# Swapping side chains on a minibinder for a Knr4/Smi1-like protein

The target is a Knr4/Smi1-like domain-containing protein from Bacteroidota.

Target sequence: MTNNFKNKVDSYLSSEIGKLFIRYKNDAKDIDYTEKELGITIDDALKYVLLTYGGAYIGVDLSPCSKDPNNKNQETILDYTKSIRDYYKETNVCHSIQSGYVISIEGNGDIIFIDSENKVKIFYHDTNEEELLAKNFESFIIDSISIV

Starting binder sequence: SALEEILREGEEAHRRLSALVARLKAEGRTPESDLATAEFFLGYAKRIIDSLKRDPNGPMVRAQMIRLNDVIIIVRRLYDFLAAQ

All structures and binding outcomes here are computed predictions, not laboratory measurements.

## 1. R47P + F81G

The predicted outcome of R47P + F81G is a large loss of binding. In the starting binder, R47 on helix 2 rests against target G107, and F81 on helix 3 covers target E16, I17 and L20. The mutant cannot be placed reliably on the target. Proline may distort the helix and glycine removes a hydrophobic ring, so either could be responsible.

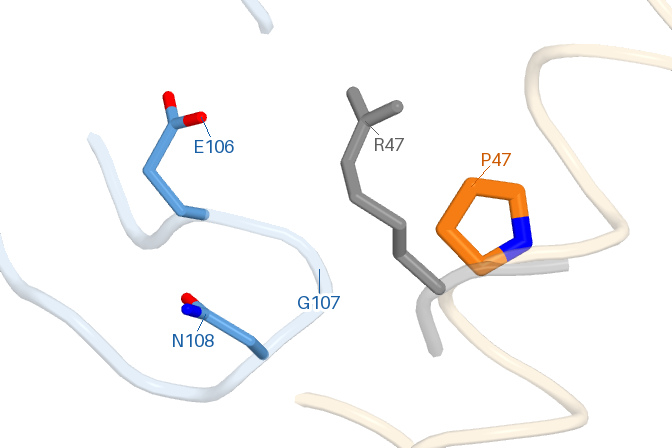
R47P near target E106, G107 and N108, with the old side chain gray, the new one orange and target residues blue. Here and below, any dashes link polar atoms that lie close in one sampled model; some don't hold up in repeat predictions, and the text doesn't count them.

## 2. Y44H + R77L

Y44H + R77L is modelled as an affinity-reducing change. On helix 2, histidine keeps the tyrosine's hydrogen bond to target D61 but gives up target Y57, I105, E106 and G107. On helix 3, leucine still touches target L20 but cannot hydrogen-bond to its backbone as arginine does. Both losses may contribute.

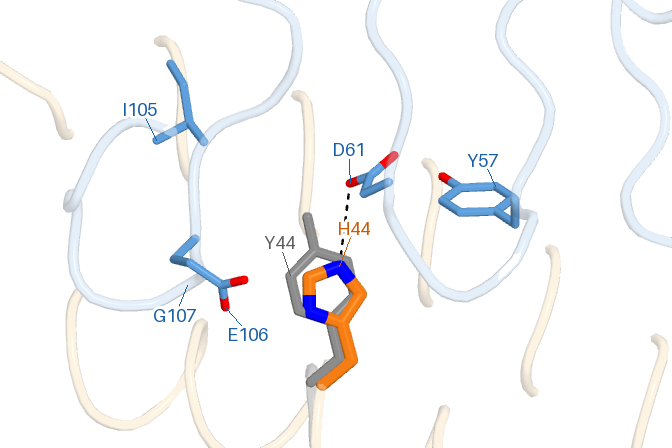
Y44H beside target Y57, D61 and I105 to G107.

## 3. S51H + F81M

With S51H + F81M, the binder is expected to bind less avidly. Histidine, like the serine on helix 2, lies against target N108. Methionine keeps target I17 and L20 but loses E16, perhaps covering this patch less well than a ring does.

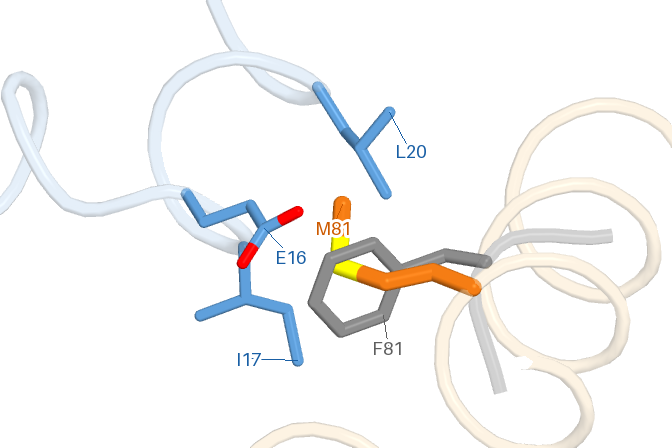
F81M beside target E16, I17 and L20.

## 4. F40L + R67F

For F40L + R67F, the computed interface binds better, making this the best design so far. Position 40 on helix 2 only grazes the target with either residue. On helix 3, R67 forms a salt bridge with target D61 and hydrogen-bonds to the backbone of I105 and E106; phenylalanine instead lies against target D61, E106 and G107.

Binder M60 also settles onto target I84, Y87 and Y88, while binder Y44 loses its hydrogen bonds. Added nonpolar packing may outweigh the lost polar bonds, though neither swap is tested alone.

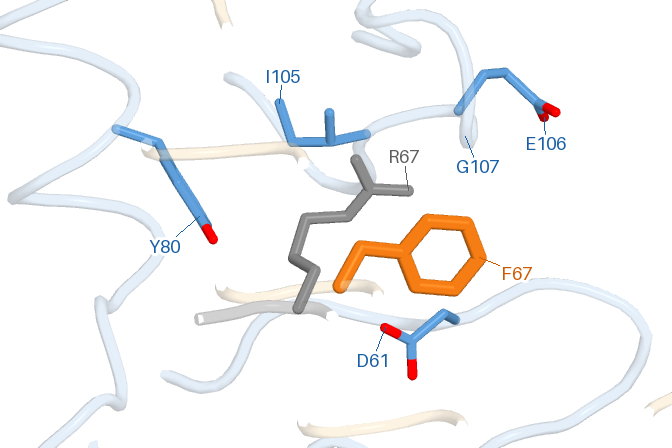
R67F among target D61, Y80 and I105 to G107.

## 5. Q64F

With Q64F in place, the binder is predicted to fall far below the best design so far. Q64 on helix 3 hydrogen-bonds to the backbone of target G107 and nestles against N108 and G109. The mutant yields no trustworthy bound structure, suggesting that this target loop needs a hydrogen-bond partner or lacks room for a ring.

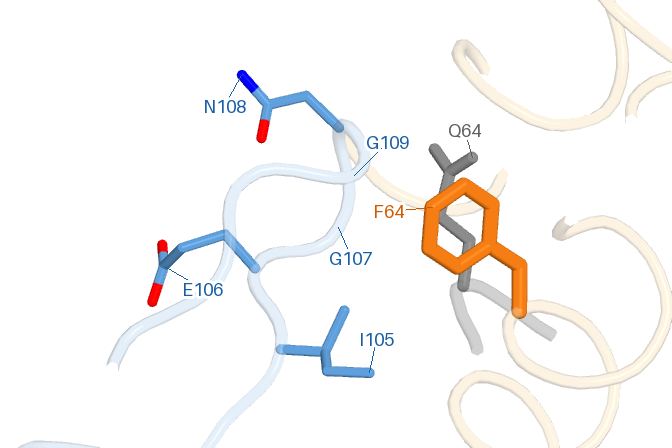
Q64F beside target I105 to G109.

## 6. N69A + D70P

The computed outcome of N69A + D70P is a large loss of binding. Alanine removes a hydrogen bond to target N71, and proline all but loses the aspartate's contact with target R23 and D61. Binder A63 and F67 also shed contacts, as might happen if proline disturbs helix 3.

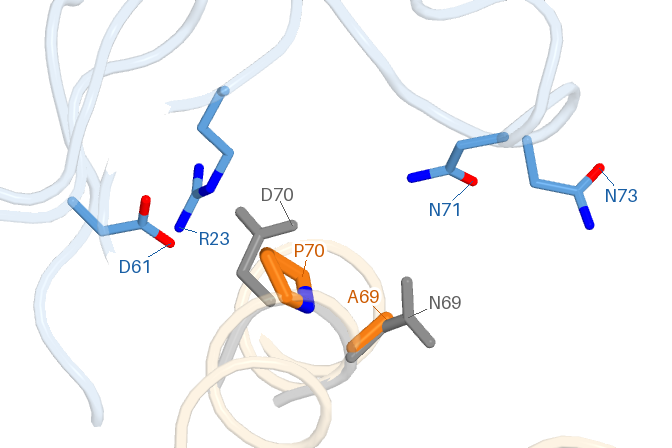
N69A + D70P near target R23, D61, N71 and N73.

## 7. L40F + D70E

L40F + D70E is predicted to enhance affinity and becomes the best design so far. The restored F40 now meets target Y57. D70 sits close to the like charge of target D61, whereas glutamate, one carbon longer, forms a salt bridge with target R23. Binder Y44 also regains its hydrogen bond to the target I105 backbone. Better charge pairing is a plausible cause, but the gain belongs to the swaps jointly.

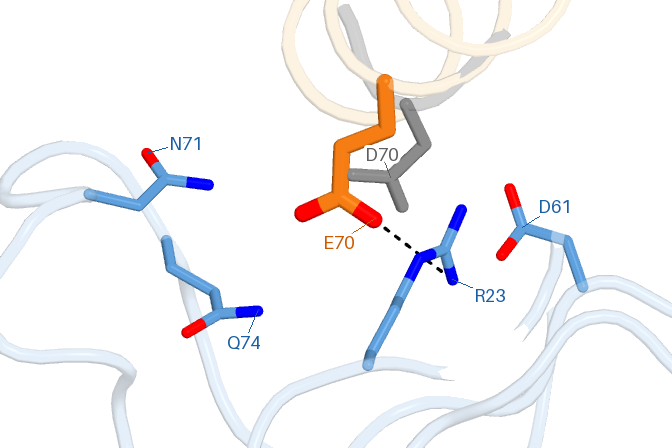
D70E among target R23, D61, N71 and Q74.

## 8. E70T

With E70T, the modelled binder holds the target less avidly. Short, neutral threonine touches target D61 but cannot form the salt bridge with target R23. Because this swap comes alone, it supports the idea that glutamate's reach and charge matter.

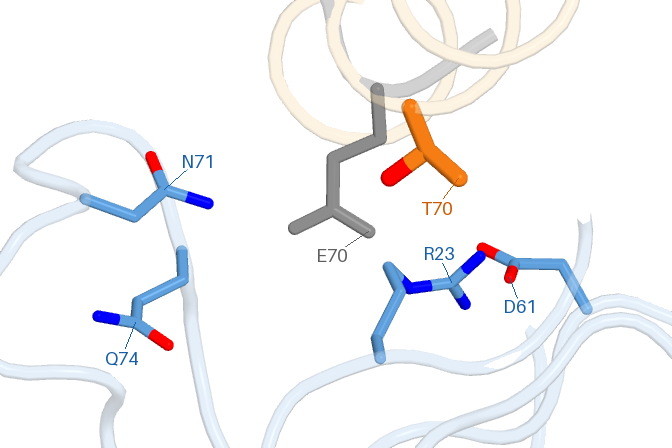
E70T near target R23, D61, N71 and Q74.

## 9. F41I + I48V

For F41I + I48V, the interface is predicted to bind worse. On helix 2, F41 contacts the rings of target F21 and Y57, and isoleucine keeps only Y57. At 48, valine preserves the contact with target G107. Reduced aromatic packing is a reasonable suspect, although contacts shift elsewhere too.

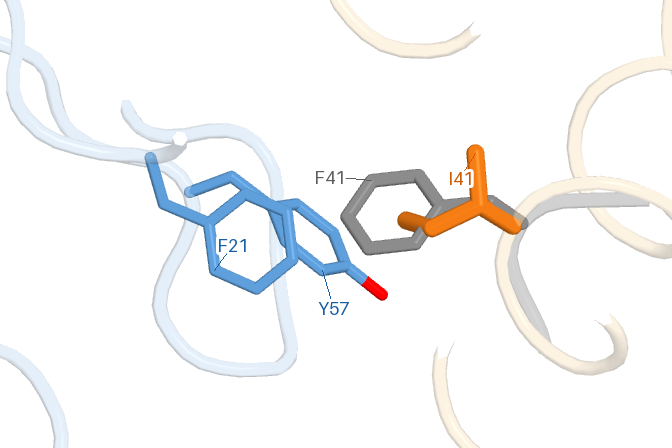
F41I beside target F21 and Y57.

## 10. F81E

With F81E in place, the binder is expected to underperform the best design so far. Glutamate still reaches target I17 and L20, but it sets a charge against these hydrophobic residues and close to the acidic target E16. Repulsion and loss of the ring probably both count.

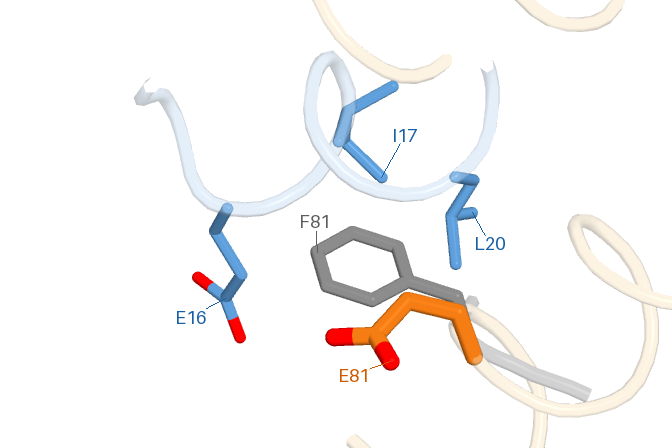
F81E beside target E16, I17 and L20.

## 11. F41W + E70Y

The modelled outcome of F41W + E70Y is a large loss of binding. Tryptophan retains target F21 and Y57. Tyrosine touches target R23 and D61 and hydrogen-bonds to the F21 backbone, but the salt bridge is gone. Binder T37 and Y44 lose contacts too, so the added bulk may shift helix 2.

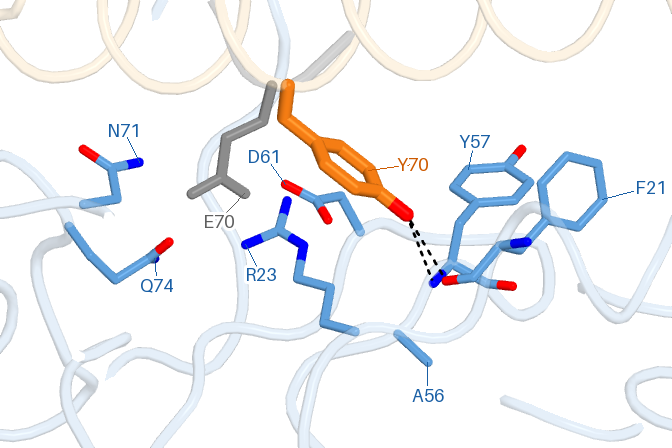
E70Y among target F21, R23, Y57, D61 and N71.

## 12. Y44E + S51A

Y44E + S51A is computed to be roughly affinity-neutral and is not carried forward. Position 44 exchanges its contacts with target D61 and the I105 backbone for a hydrogen bond to target Y57, while alanine keeps target N108. Binder A63 and Q64 gain packing as F67 loses some, so the changes may cancel.

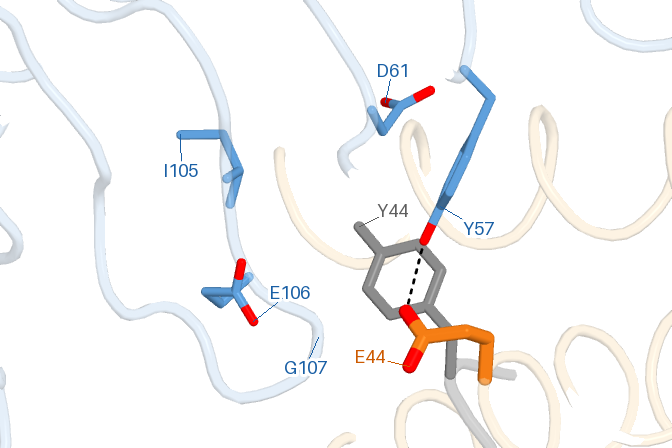
Y44E beside target Y57, D61 and I105 to G107.

## 13. F40P

With F40P, the binder is predicted to bind more avidly, and this becomes the best design so far. Proline only brushes target Y57, where phenylalanine makes fuller contact. Elsewhere, binder P59 gains target H125, and binder L78 moves from target L20 to F21. Proline usually destabilizes a helix, and these contacts do not clearly explain the gain.

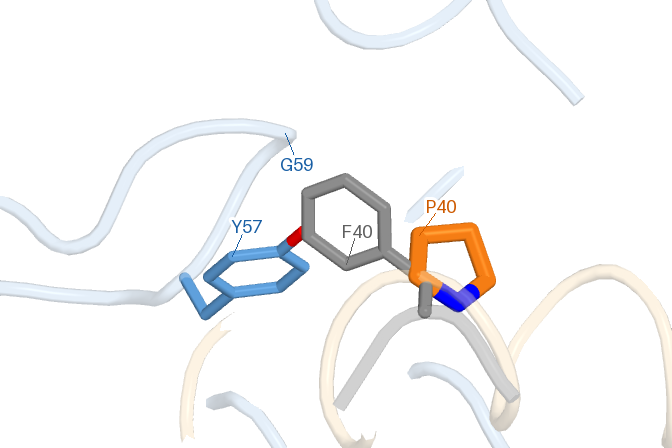
F40P near target Y57 and G59.

## 14. R47N + E70W

For R47N + E70W, the modelled interface binds worse. In the best design so far, R47 forms a salt bridge with target E106, while E70 pairs with target R23 and hydrogen-bonds to N71. Asparagine makes no lasting contact. Tryptophan spreads over target F21, I22 and R23 and hydrogen-bonds to D61, which apparently fails to offset the lost charge pairs.

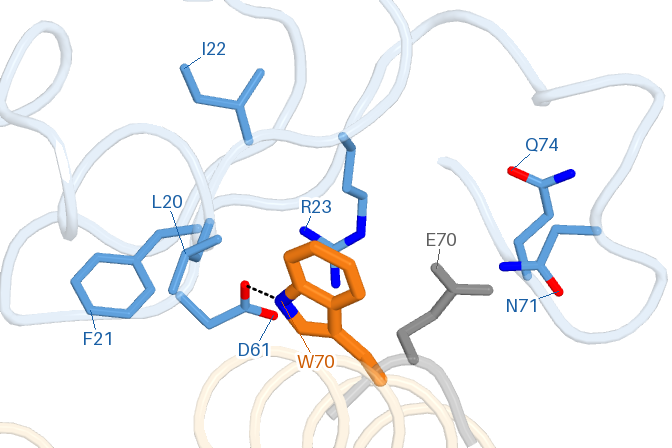
E70W among target F21, I22, R23, D61 and N71.

## 15. R77K

With R77K in place, predicted binding falls below that of the best design so far. Lysine keeps the positive charge and the contact with target L20 but loses the hydrogen bond to its backbone. Binder P59 also leaves target H125. Arginine's guanidinium group seems to offer a reach and geometry that charge alone does not.

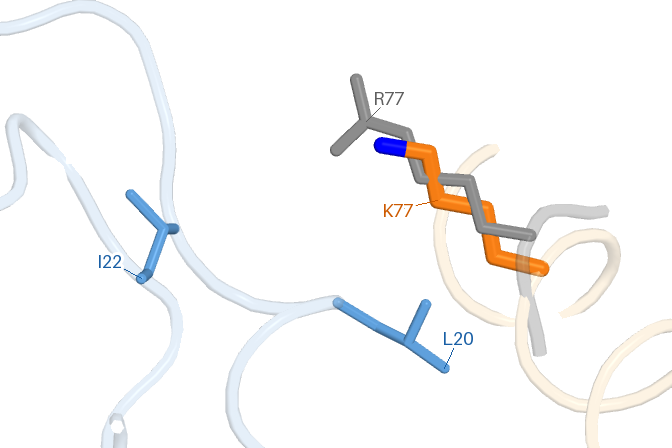
R77K beside target L20 and I22.

## 16. I48L

The predicted outcome of I48L is no real change in binding, so I48 stays. Both isomers rest on target G107, suggesting that the position of the side chain's branch matters little here.

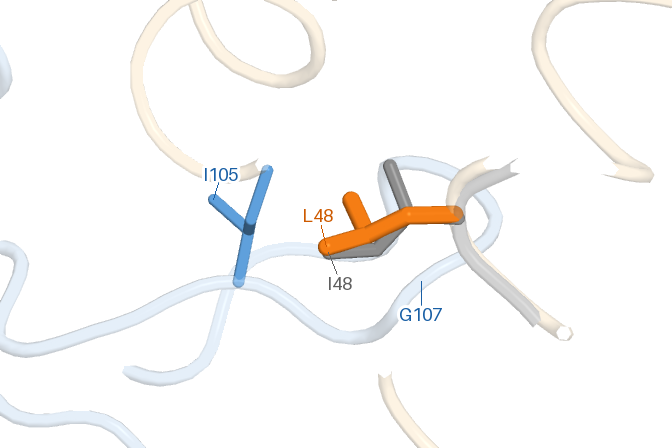
I48L near target I105 and G107.

## 17. S51D + I66A

S51D + I66A is expected to reduce affinity. Aspartate only skims target G107 and N108, whereas serine sits against N108. On helix 3, alanine keeps the isoleucine's contact with target E75 and adds Y80. Binder Y44 trades target D61 and I105 for Y57, and binder T37 loses target F21. No single contact clearly accounts for the result.

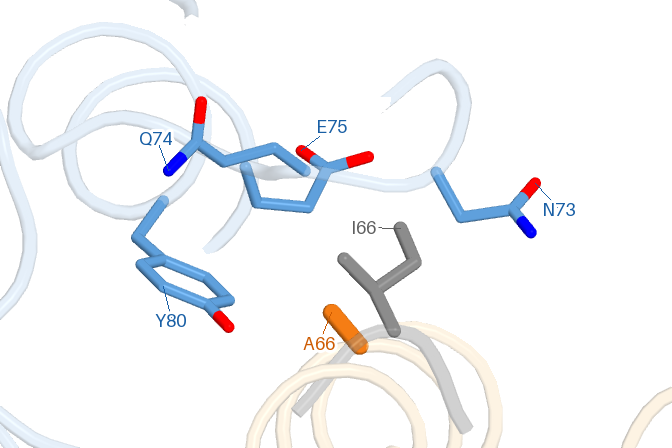
I66A near target N73, Q74, E75 and Y80.

## The resulting design and what the target wants

The best design overall is mutant 13, which differs from the start by F40P + R67F + D70E and is predicted to bind far better, with a confidently modelled interface.

Final sequence: SALEEILREGEEAHRRLSALVARLKAEGRTPESDLATAEPFLGYAKRIIDSLKRDPNGPMVRAQMIFLNEVIIIVRRLYDFLAAQ

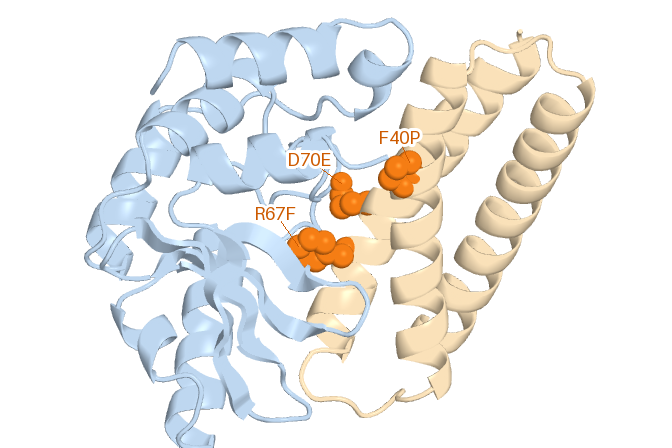
The final complex, with the target pale blue, the binder pale orange and the side chains changed by F40P + R67F + D70E as orange spheres.

The predictions favor hydrophobic cover for target I17, L20, F21 and Y57, with phenylalanine at binder positions 41 and 81, supported by I74 and L78. Binder F67, introduced alongside another swap, lies against target Y80 and I105.

Around this packing, they favor well-matched polar groups on the binder: glutamate at 70 for target R23, glutamine at 64 for the target G107 backbone, arginine at 77 for the target L20 backbone, and probably arginine at 47 for target E106. Binder position 48 accepts leucine, 44 and 51 tolerate glutamate and alanine together, and 40 does best with proline despite little contact.

They disfavor an acid at binder position 81, a bulky ring at 64, lysine at 77 and threonine at 70. Mutants with proline at 47 or 70, or a large aromatic at 70, also fare poorly in the predictions, though each carries a second swap.